Side-chain edits in a nanobody designed against UPF0235 protein A3K49_06495

The target was the bacterial UPF0235 protein A3K49_06495.

Target sequence: MRLTVRVVPNAKRERLLEEEGRVKIYLNAPPVEGAANEALIAFLAEHYQVKRNAVRIISGEKSRTKAVEIKGI

Starting nanobody sequence: QVQLAESGGGLVQAGGSLRLSCAASGRTSSLNWEGWFRQAPGKERDFVAGIFLGSGRTYYADSVKGRFTITRDNYKNTLYLQMDSLKPEDTAVYYCKGSQRIPGTTEREAVWGQGTLVTVSS

This is the structural model for those sequences.
Amino acid sequence: MRLTVRVVPNAKRERLLEEEGRVKIYLNAPPVEGAANEALIAFLAEHYQVKRNAVRIISGEKSRTKAVEIKGI
Amino acid sequence: QVQLAESGGGLVQAGGSLRLSCAASGRTSSLNWEGWFRQAPGKERDFVAGIFLGSGRTYYADSVKGRFTITRDNYKNTLYLQMDSLKPEDTAVYYCKGSQRIPGTTEREAVWGQGTLVTVSS
């Protein structure tokens, strides 16, 4: 499955909200590229009940809007 | 839930060193990452350093790379910040932050300590 994800860092509460054509994901992690990306992978793996290596950021590593691939779903 | 308590702040000369501690208590197994933030007078609370508890991977703000080191003692549930080569611009209240799971959900929420003051004099 492929998702377009909008990341909101420094959030008080981590959650996923559906938007038109994408999902918005709130993360506790700071807006530091590697930290936000690691938190995003961990969040999506937990949310979709897959292993972390099944979740990959395929574009937008340095952007708040990212394309993500999740294998096995 | 998780409680965080910082200690180790104080007055130090420029070029000096200081070590901050953040003791976590309560449901500490619910944490997946922790970090240090700082707030200088009149400024926003800024990220300093963070660590993911599972992977052990660390992250630093550009302004502190090579000078500050984050570590965690998972047995004591204590987060550390070793601050070397301190500069007057490092003067701030330093806060510990954690990301804890909300019981019975897959959601998480941030938890903060009370802050510890670091003053670096020139």

Every structure and binding effect described here was computed rather than measured.

The first mutant was S99V+T106Y, both in the binder's CDR3 (numbering is sequential along each chain). Ser99 had hydrogen-bonded to target Asn28, and Thr106 had rested against target Glu46. The mutant was classified as affinity-enhancing in the prediction and became the incumbent, the design on which further edits were built. Val99 only grazed target Glu14 and Asn28, while Tyr106 lay against target His47. Binder Trp33, Phe47 and Phe52 gained contacts along the target's Asn28 to Pro31 loop, although binder Tyr59 and Lys97 lost hydrogen bonds to the target backbone. Better packing may have outweighed those losses, but neither edit could be credited alone.

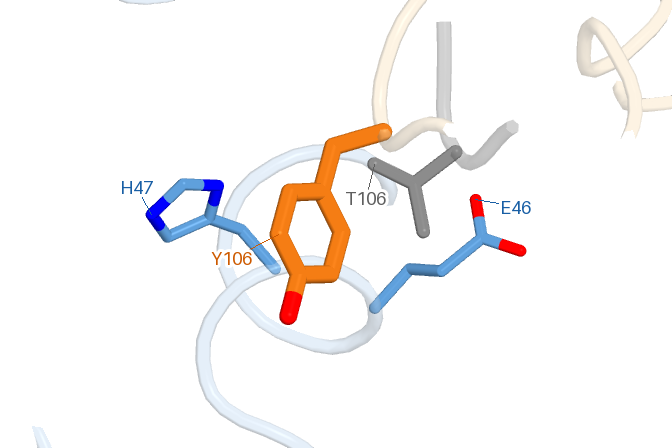
T106Y with target Glu46 and His47, showing the old side chain in gray, the new one in orange and target residues in blue. Throughout, dashed lines are the polar contacts of just the one model drawn; a bond that most other predictions lack is treated as absent in the text.

I102D replaced a CDR3 isoleucine that had leaned on target Arg13. This variant's predicted affinity sank far below the incumbent's. No reliable bound arrangement emerged. Although aspartate can pair with arginine, the result suggested that nonpolar contact with the long arginine side chain mattered more here than an opposite charge.

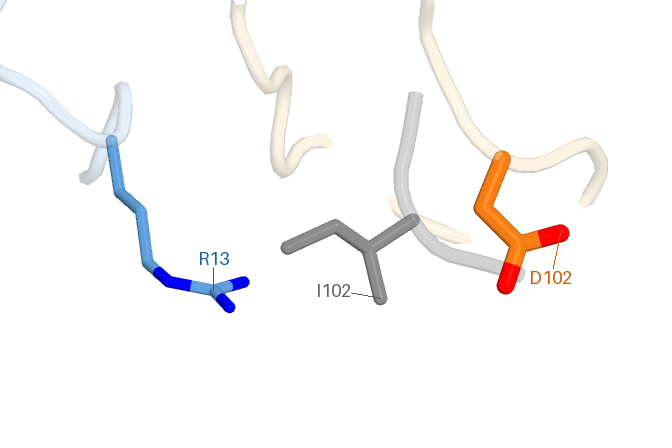
I102D with target Arg13.

I102T+Y106W changed the same isoleucine beside target Arg13, along with the tyrosine that had touched target His47. As a result of these edits, computed affinity decreased sharply. Thr102 made no lasting contact, whereas Trp106 spread across target Arg15, Leu16, Phe43 and His47, and binder Arg108 also reached Phe43. The broader aromatic contact apparently failed to make up for losing the isoleucine, or carried a cost of its own.

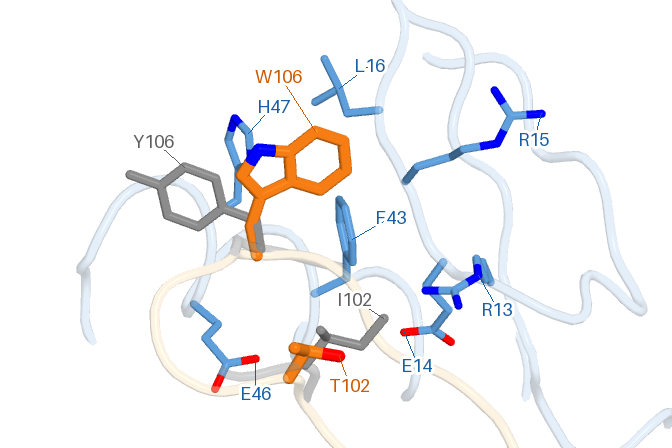
I102T+Y106W with target Arg13, Glu14, Arg15, Leu16, Phe43, Glu46 and His47.

Y59F+Q100A combined edits in CDR2 and CDR3. Tyr59 had covered target Val32, Gly34 and Ala35 and hydrogen-bonded to target Glu38, while Gln100 had no consistent partner. The prediction classed this mutant as affinity-enhancing, and it became the incumbent. Phe59 kept the packing without the hydrogen bond, Ala100 remained unengaged, and binder Phe52 lost touch with target Ala35. The ring seemed to be what this largely nonpolar patch needed, though an indirect benefit from Ala100 could not be excluded.

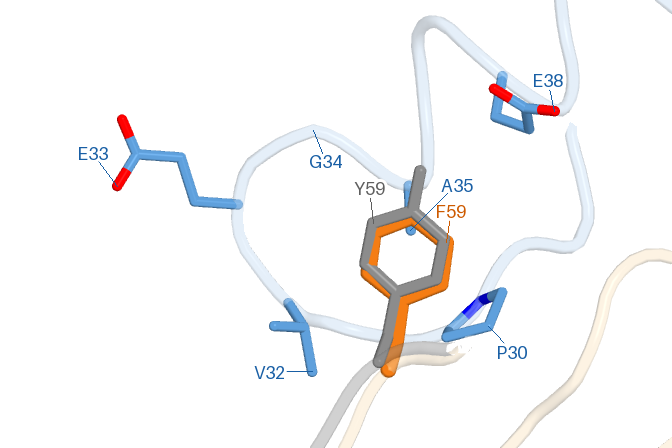
Y59F with target Pro30, Val32, Glu33, Gly34, Ala35 and Glu38.

F52Y+F59W enlarged two CDR2 rings. Phe52 had sat against target Pro30, Glu38 and Ala39, and Phe59 against target Val32, Gly34 and Ala35. The variant's expected affinity fell far below that of the incumbent. The complex could not be modelled with confidence. Perhaps there was too little room for an added hydroxyl or a bulkier indole where the target's loop entered its helix.

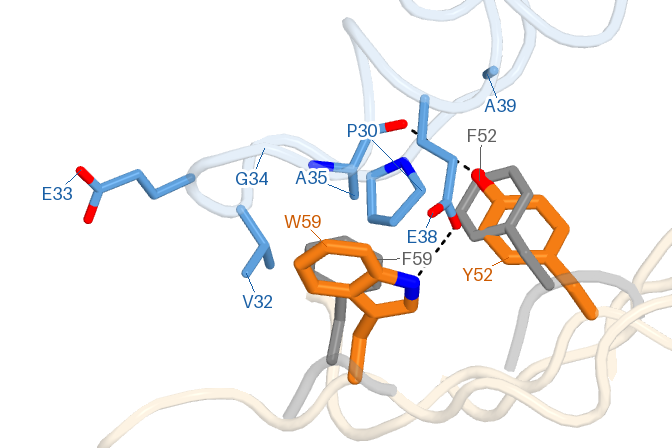
F52Y+F59W with target Pro30, Val32, Glu33, Gly34, Ala35, Glu38 and Ala39.

R57L removed a CDR2 arginine that had lain along target Glu38 and formed a salt bridge with it. With this edit, predicted affinity decreased. Leu57 still touched the glutamate but offered it no countercharge, so the missing salt bridge was the likely cause.

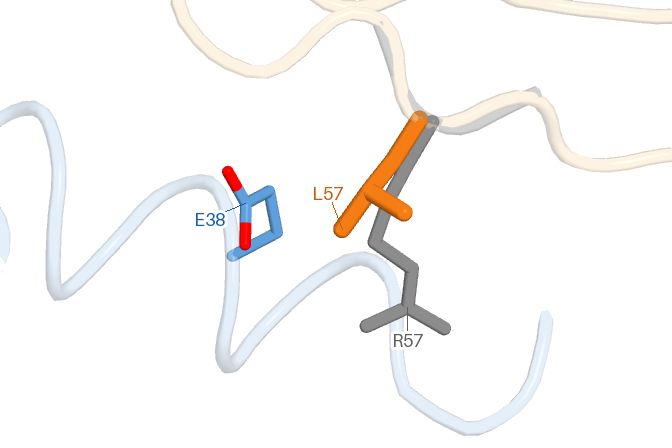
R57L with target Glu38.

V99G+R108Y altered two CDR3 positions. In the incumbent, Val99 had rested on target Asn28. Arg108 had formed salt bridges with target Glu14 and Glu46, a main-chain hydrogen bond with Glu14, and another hydrogen bond to the backbone of target Ala42. The computed classification was strongly affinity-reducing. No dependable binding mode was found. Tyrosine could not have replaced the charge between the glutamates, and glycine may also have loosened the binder's loop.

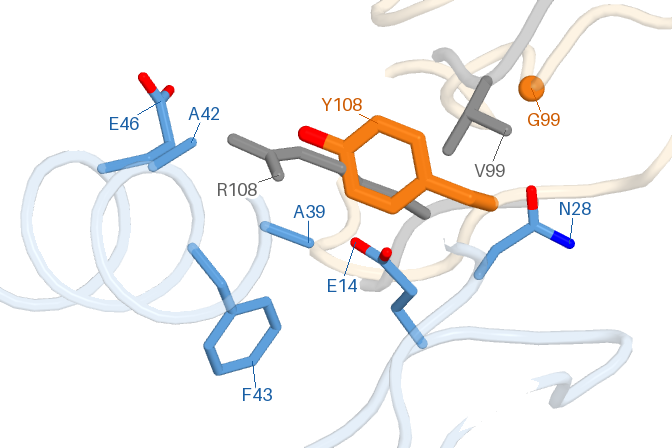
V99G+R108Y with target Glu14, Asn28, Ala39, Ala42, Phe43 and Glu46.

S55V+Y106L replaced a CDR2 serine that had hydrogen-bonded to target Glu38 and the CDR3 tyrosine that by then touched target Glu46, His47 and Gln49. The variant's modelled affinity dropped far beneath the incumbent's. Val55 met target Arg52 instead, Leu106 retained only His47, and binder Phe52 regained target Ala35. The lost hydrogen bond, the narrower contact at the end of the target helix, or both could have been responsible.

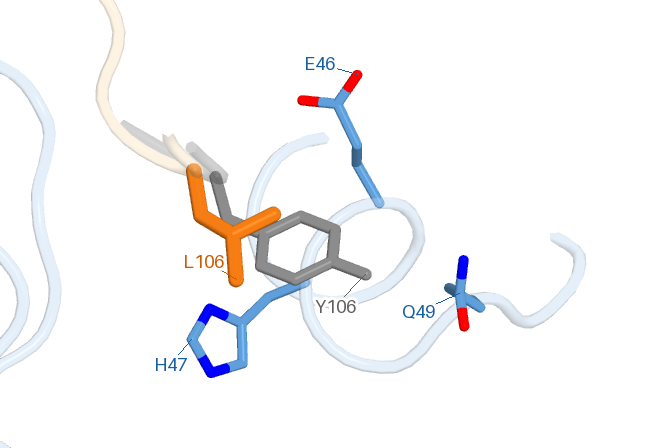
Y106L with target Glu46, His47 and Gln49.

N32L+R108A changed a CDR1 asparagine that had only brushed target Ala42, together with the arginine bridging target Glu14 and Glu46. As a result, predicted affinity decreased greatly. Leu32 made marginal contact with Glu14. Ala108 kept the packing and main-chain bond there, but lost both salt bridges and the bond to Ala42. Backbone pairing thus appeared insufficient without the arginine side chain, although the leucine might have added to the loss.

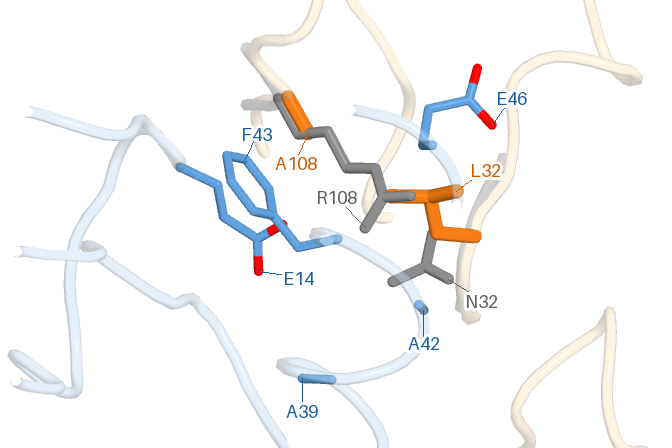
N32L+R108A with target Glu14, Ala39, Ala42, Phe43 and Glu46.

F59Y+V99S restored two starting residues, replacing the phenylalanine on target Val32, Gly34 and Ala35 and the valine on target Asn28. The mutant was predicted to be affinity-reducing. Tyr59 hydrogen-bonded to target Glu38 and the Gly34 backbone, and binder Ser99 and Lys97 bonded to Asn28. However, binder Trp33 lost its bond to the Asn28 backbone, while binder Phe47 and Phe52 parted from target Pro31 and Pro30, respectively. This mirrored the first mutant and suggested that seating the aromatic residues on the target loop was worth more than the recovered hydrogen bonds.

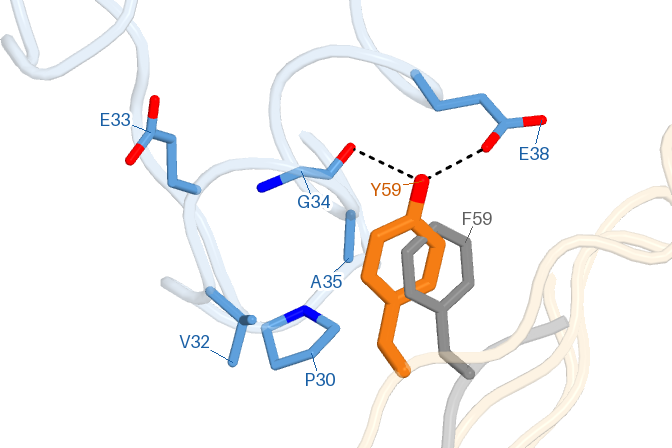
F59Y with target Pro30, Val32, Glu33, Gly34, Ala35 and Glu38.

F59D+R108Q exchanged the binder's ring over target Val32, Gly34 and Ala35 for an acid, and its arginine between target Glu14 and Glu46 for a neutral amide. The variant's computed affinity sank far below the incumbent's. Its placement on the target was uncertain. Both edits made the binder more negative near target glutamates, which plausibly compounded the loss of aromatic packing.

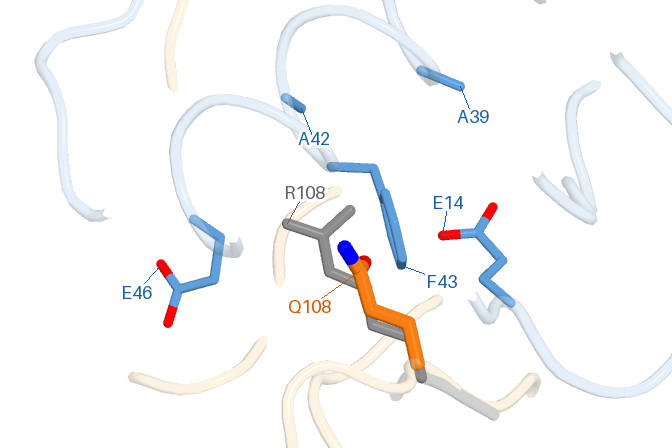
R108Q with target Glu14, Ala39, Ala42, Phe43 and Glu46.

F59Y+R108Y put tyrosine at the same two binder positions, which had engaged the target's Val32 to Ala35 stretch and its glutamate pair. With these edits, expected affinity decreased steeply. Again, no trustworthy complex was obtained. Because Tyr59 had been compatible with binding in earlier models, suspicion fell mainly on the replacement of Arg108.

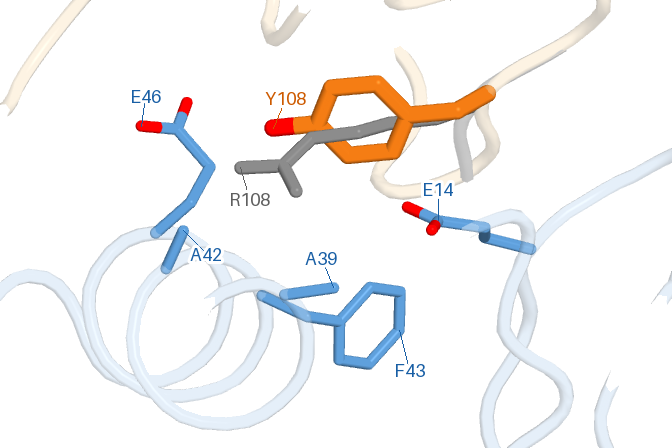
R108Y with target Glu14, Ala39, Ala42, Phe43 and Glu46.

W33V+F52R changed two binder rings that shared target Pro30. Trp33, in CDR1, had also contacted target Asn28 and Ala29, and Phe52 had reached target Glu38 and Ala39. The predicted classification was strongly affinity-reducing. The binder found no well-defined position. Aromatic faces pack well against proline, and removing both probably dismantled that fit, though their separate contributions remained unknown.

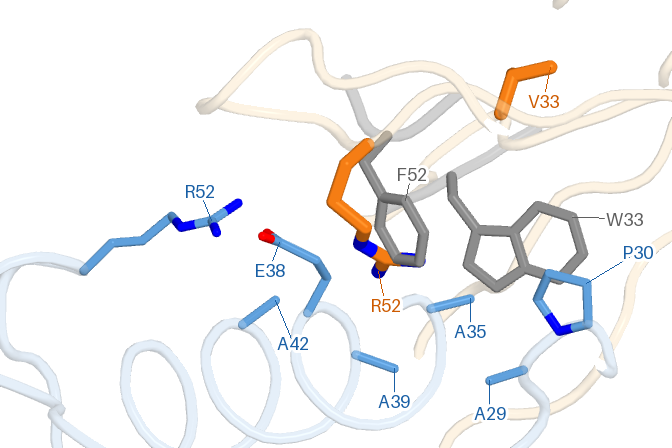
W33V+F52R with target Ala29, Pro30, Ala35, Glu38, Ala39, Ala42 and Arg52.

N32S shortened the CDR1 asparagine that had lightly touched target Ala42. The variant's predicted affinity rose above the incumbent's, and the edit was carried forward. Ser32 had no persistent partner on the target, so direct contacts did not explain the gain.

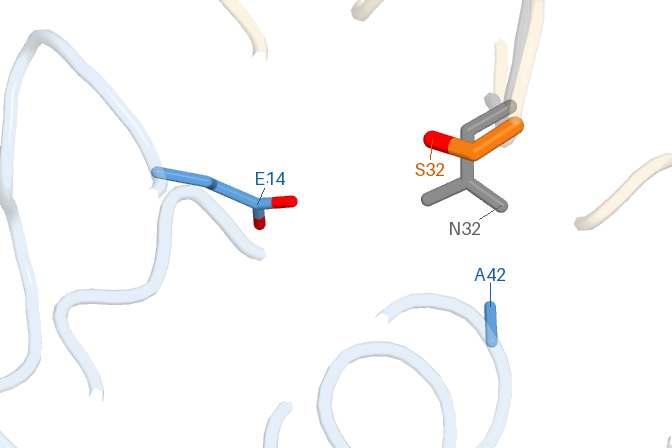
N32S with target Glu14 and Ala42.

K97S replaced a lysine at the base of CDR3 that had hydrogen-bonded to target Asn28. As a result of K97S, modelled affinity decreased sharply. Ser97 made no regular contact, and a new salt bridge from binder Glu109 to target Arg13 did not compensate. The lysine's reach to Asn28 probably mattered, and its charge may have too.

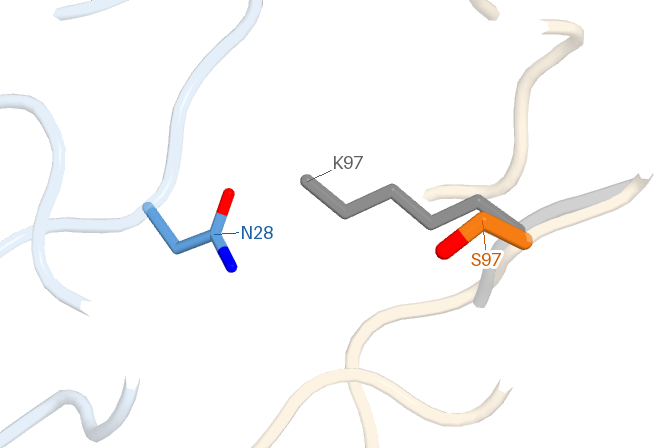
K97S with target Asn28.

I102T, this time alone, replaced the CDR3 isoleucine lying against target Arg13. The prediction classed the mutant as strongly affinity-reducing. Thr102 scarcely reached the arginine, although binder Glu109 gained a salt bridge to it. Together with the aspartate result, this implied that the position needed a sizeable nonpolar side chain, and that I102T could have sufficed to explain the earlier decline of I102T+Y106W.

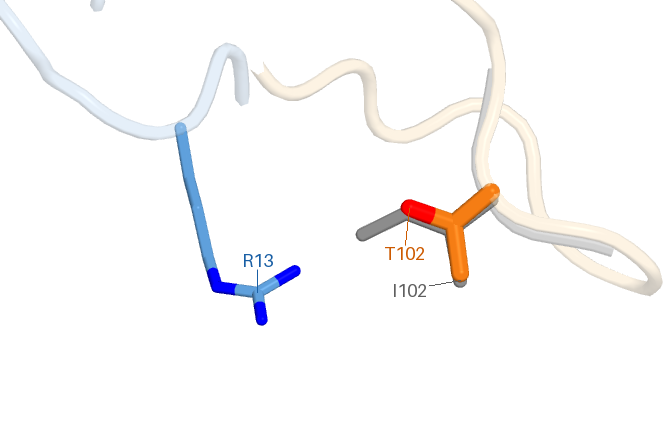
I102T with target Arg13.

The best design overall was the incumbent established by N32S. It carried N32S+Y59F+S99V+Q100A+T106Y, its interface was modelled with confidence, and its predicted binding was far better than that of the starting nanobody.

Final sequence: QVQLAESGGGLVQAGGSLRLSCAASGRTSSLSWEGWFRQAPGKERDFVAGIFLGSGRTFYADSVKGRFTITRDNYKNTLYLQMDSLKPEDTAVYYCKGVARIPGTYEREAVWGQGTLVTVSS

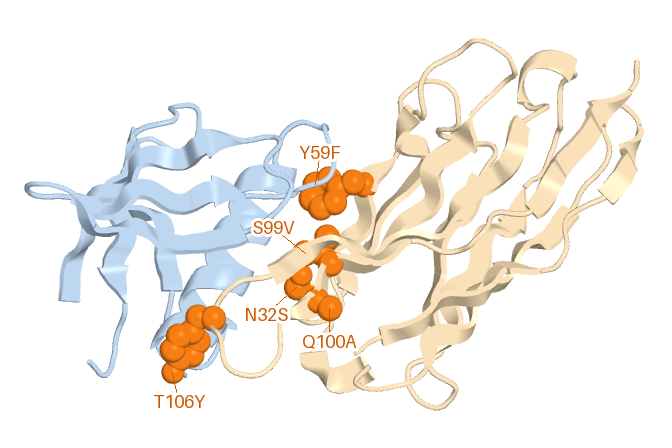
The final complex, with the target in pale blue, the binder in pale orange and side chains that differ from the start as orange spheres.

The predictions favored an aromatic surface over the target's Asn28 to Ala39 stretch, supplied by binder Trp33, Phe52, Phe59 and framework Phe47, with Lys97 reaching target Asn28. They also favored complementary partners for the target's acids: binder Arg57 and Ser55 at Glu38, and binder Arg108 between Glu14 and Glu46. Binder position 102 appeared to need a hydrophobic side chain against target Arg13. Single edits supported Arg57, Lys97 and Ile102 directly, whereas the case for Arg108 rested on paired edits that all fared very poorly. Phe47 was never varied, nor were binder Arg101 and Glu107, which formed salt bridges with target Glu46 and Arg13, respectively.

Elsewhere on the binder, the predictions preferred a small serine at position 32 and the combination of Val99 with Tyr106. They disfavored enlarging the rings at 52 and 59 together, removing those at 33 and 52 together, making 55 and 106 both aliphatic, neutralizing the basic residues at 57, 97 or 108, and placing a short polar residue at 102. Extra hydrogen bonds or wider contact brought no predicted benefit when the existing packing was lost in exchange.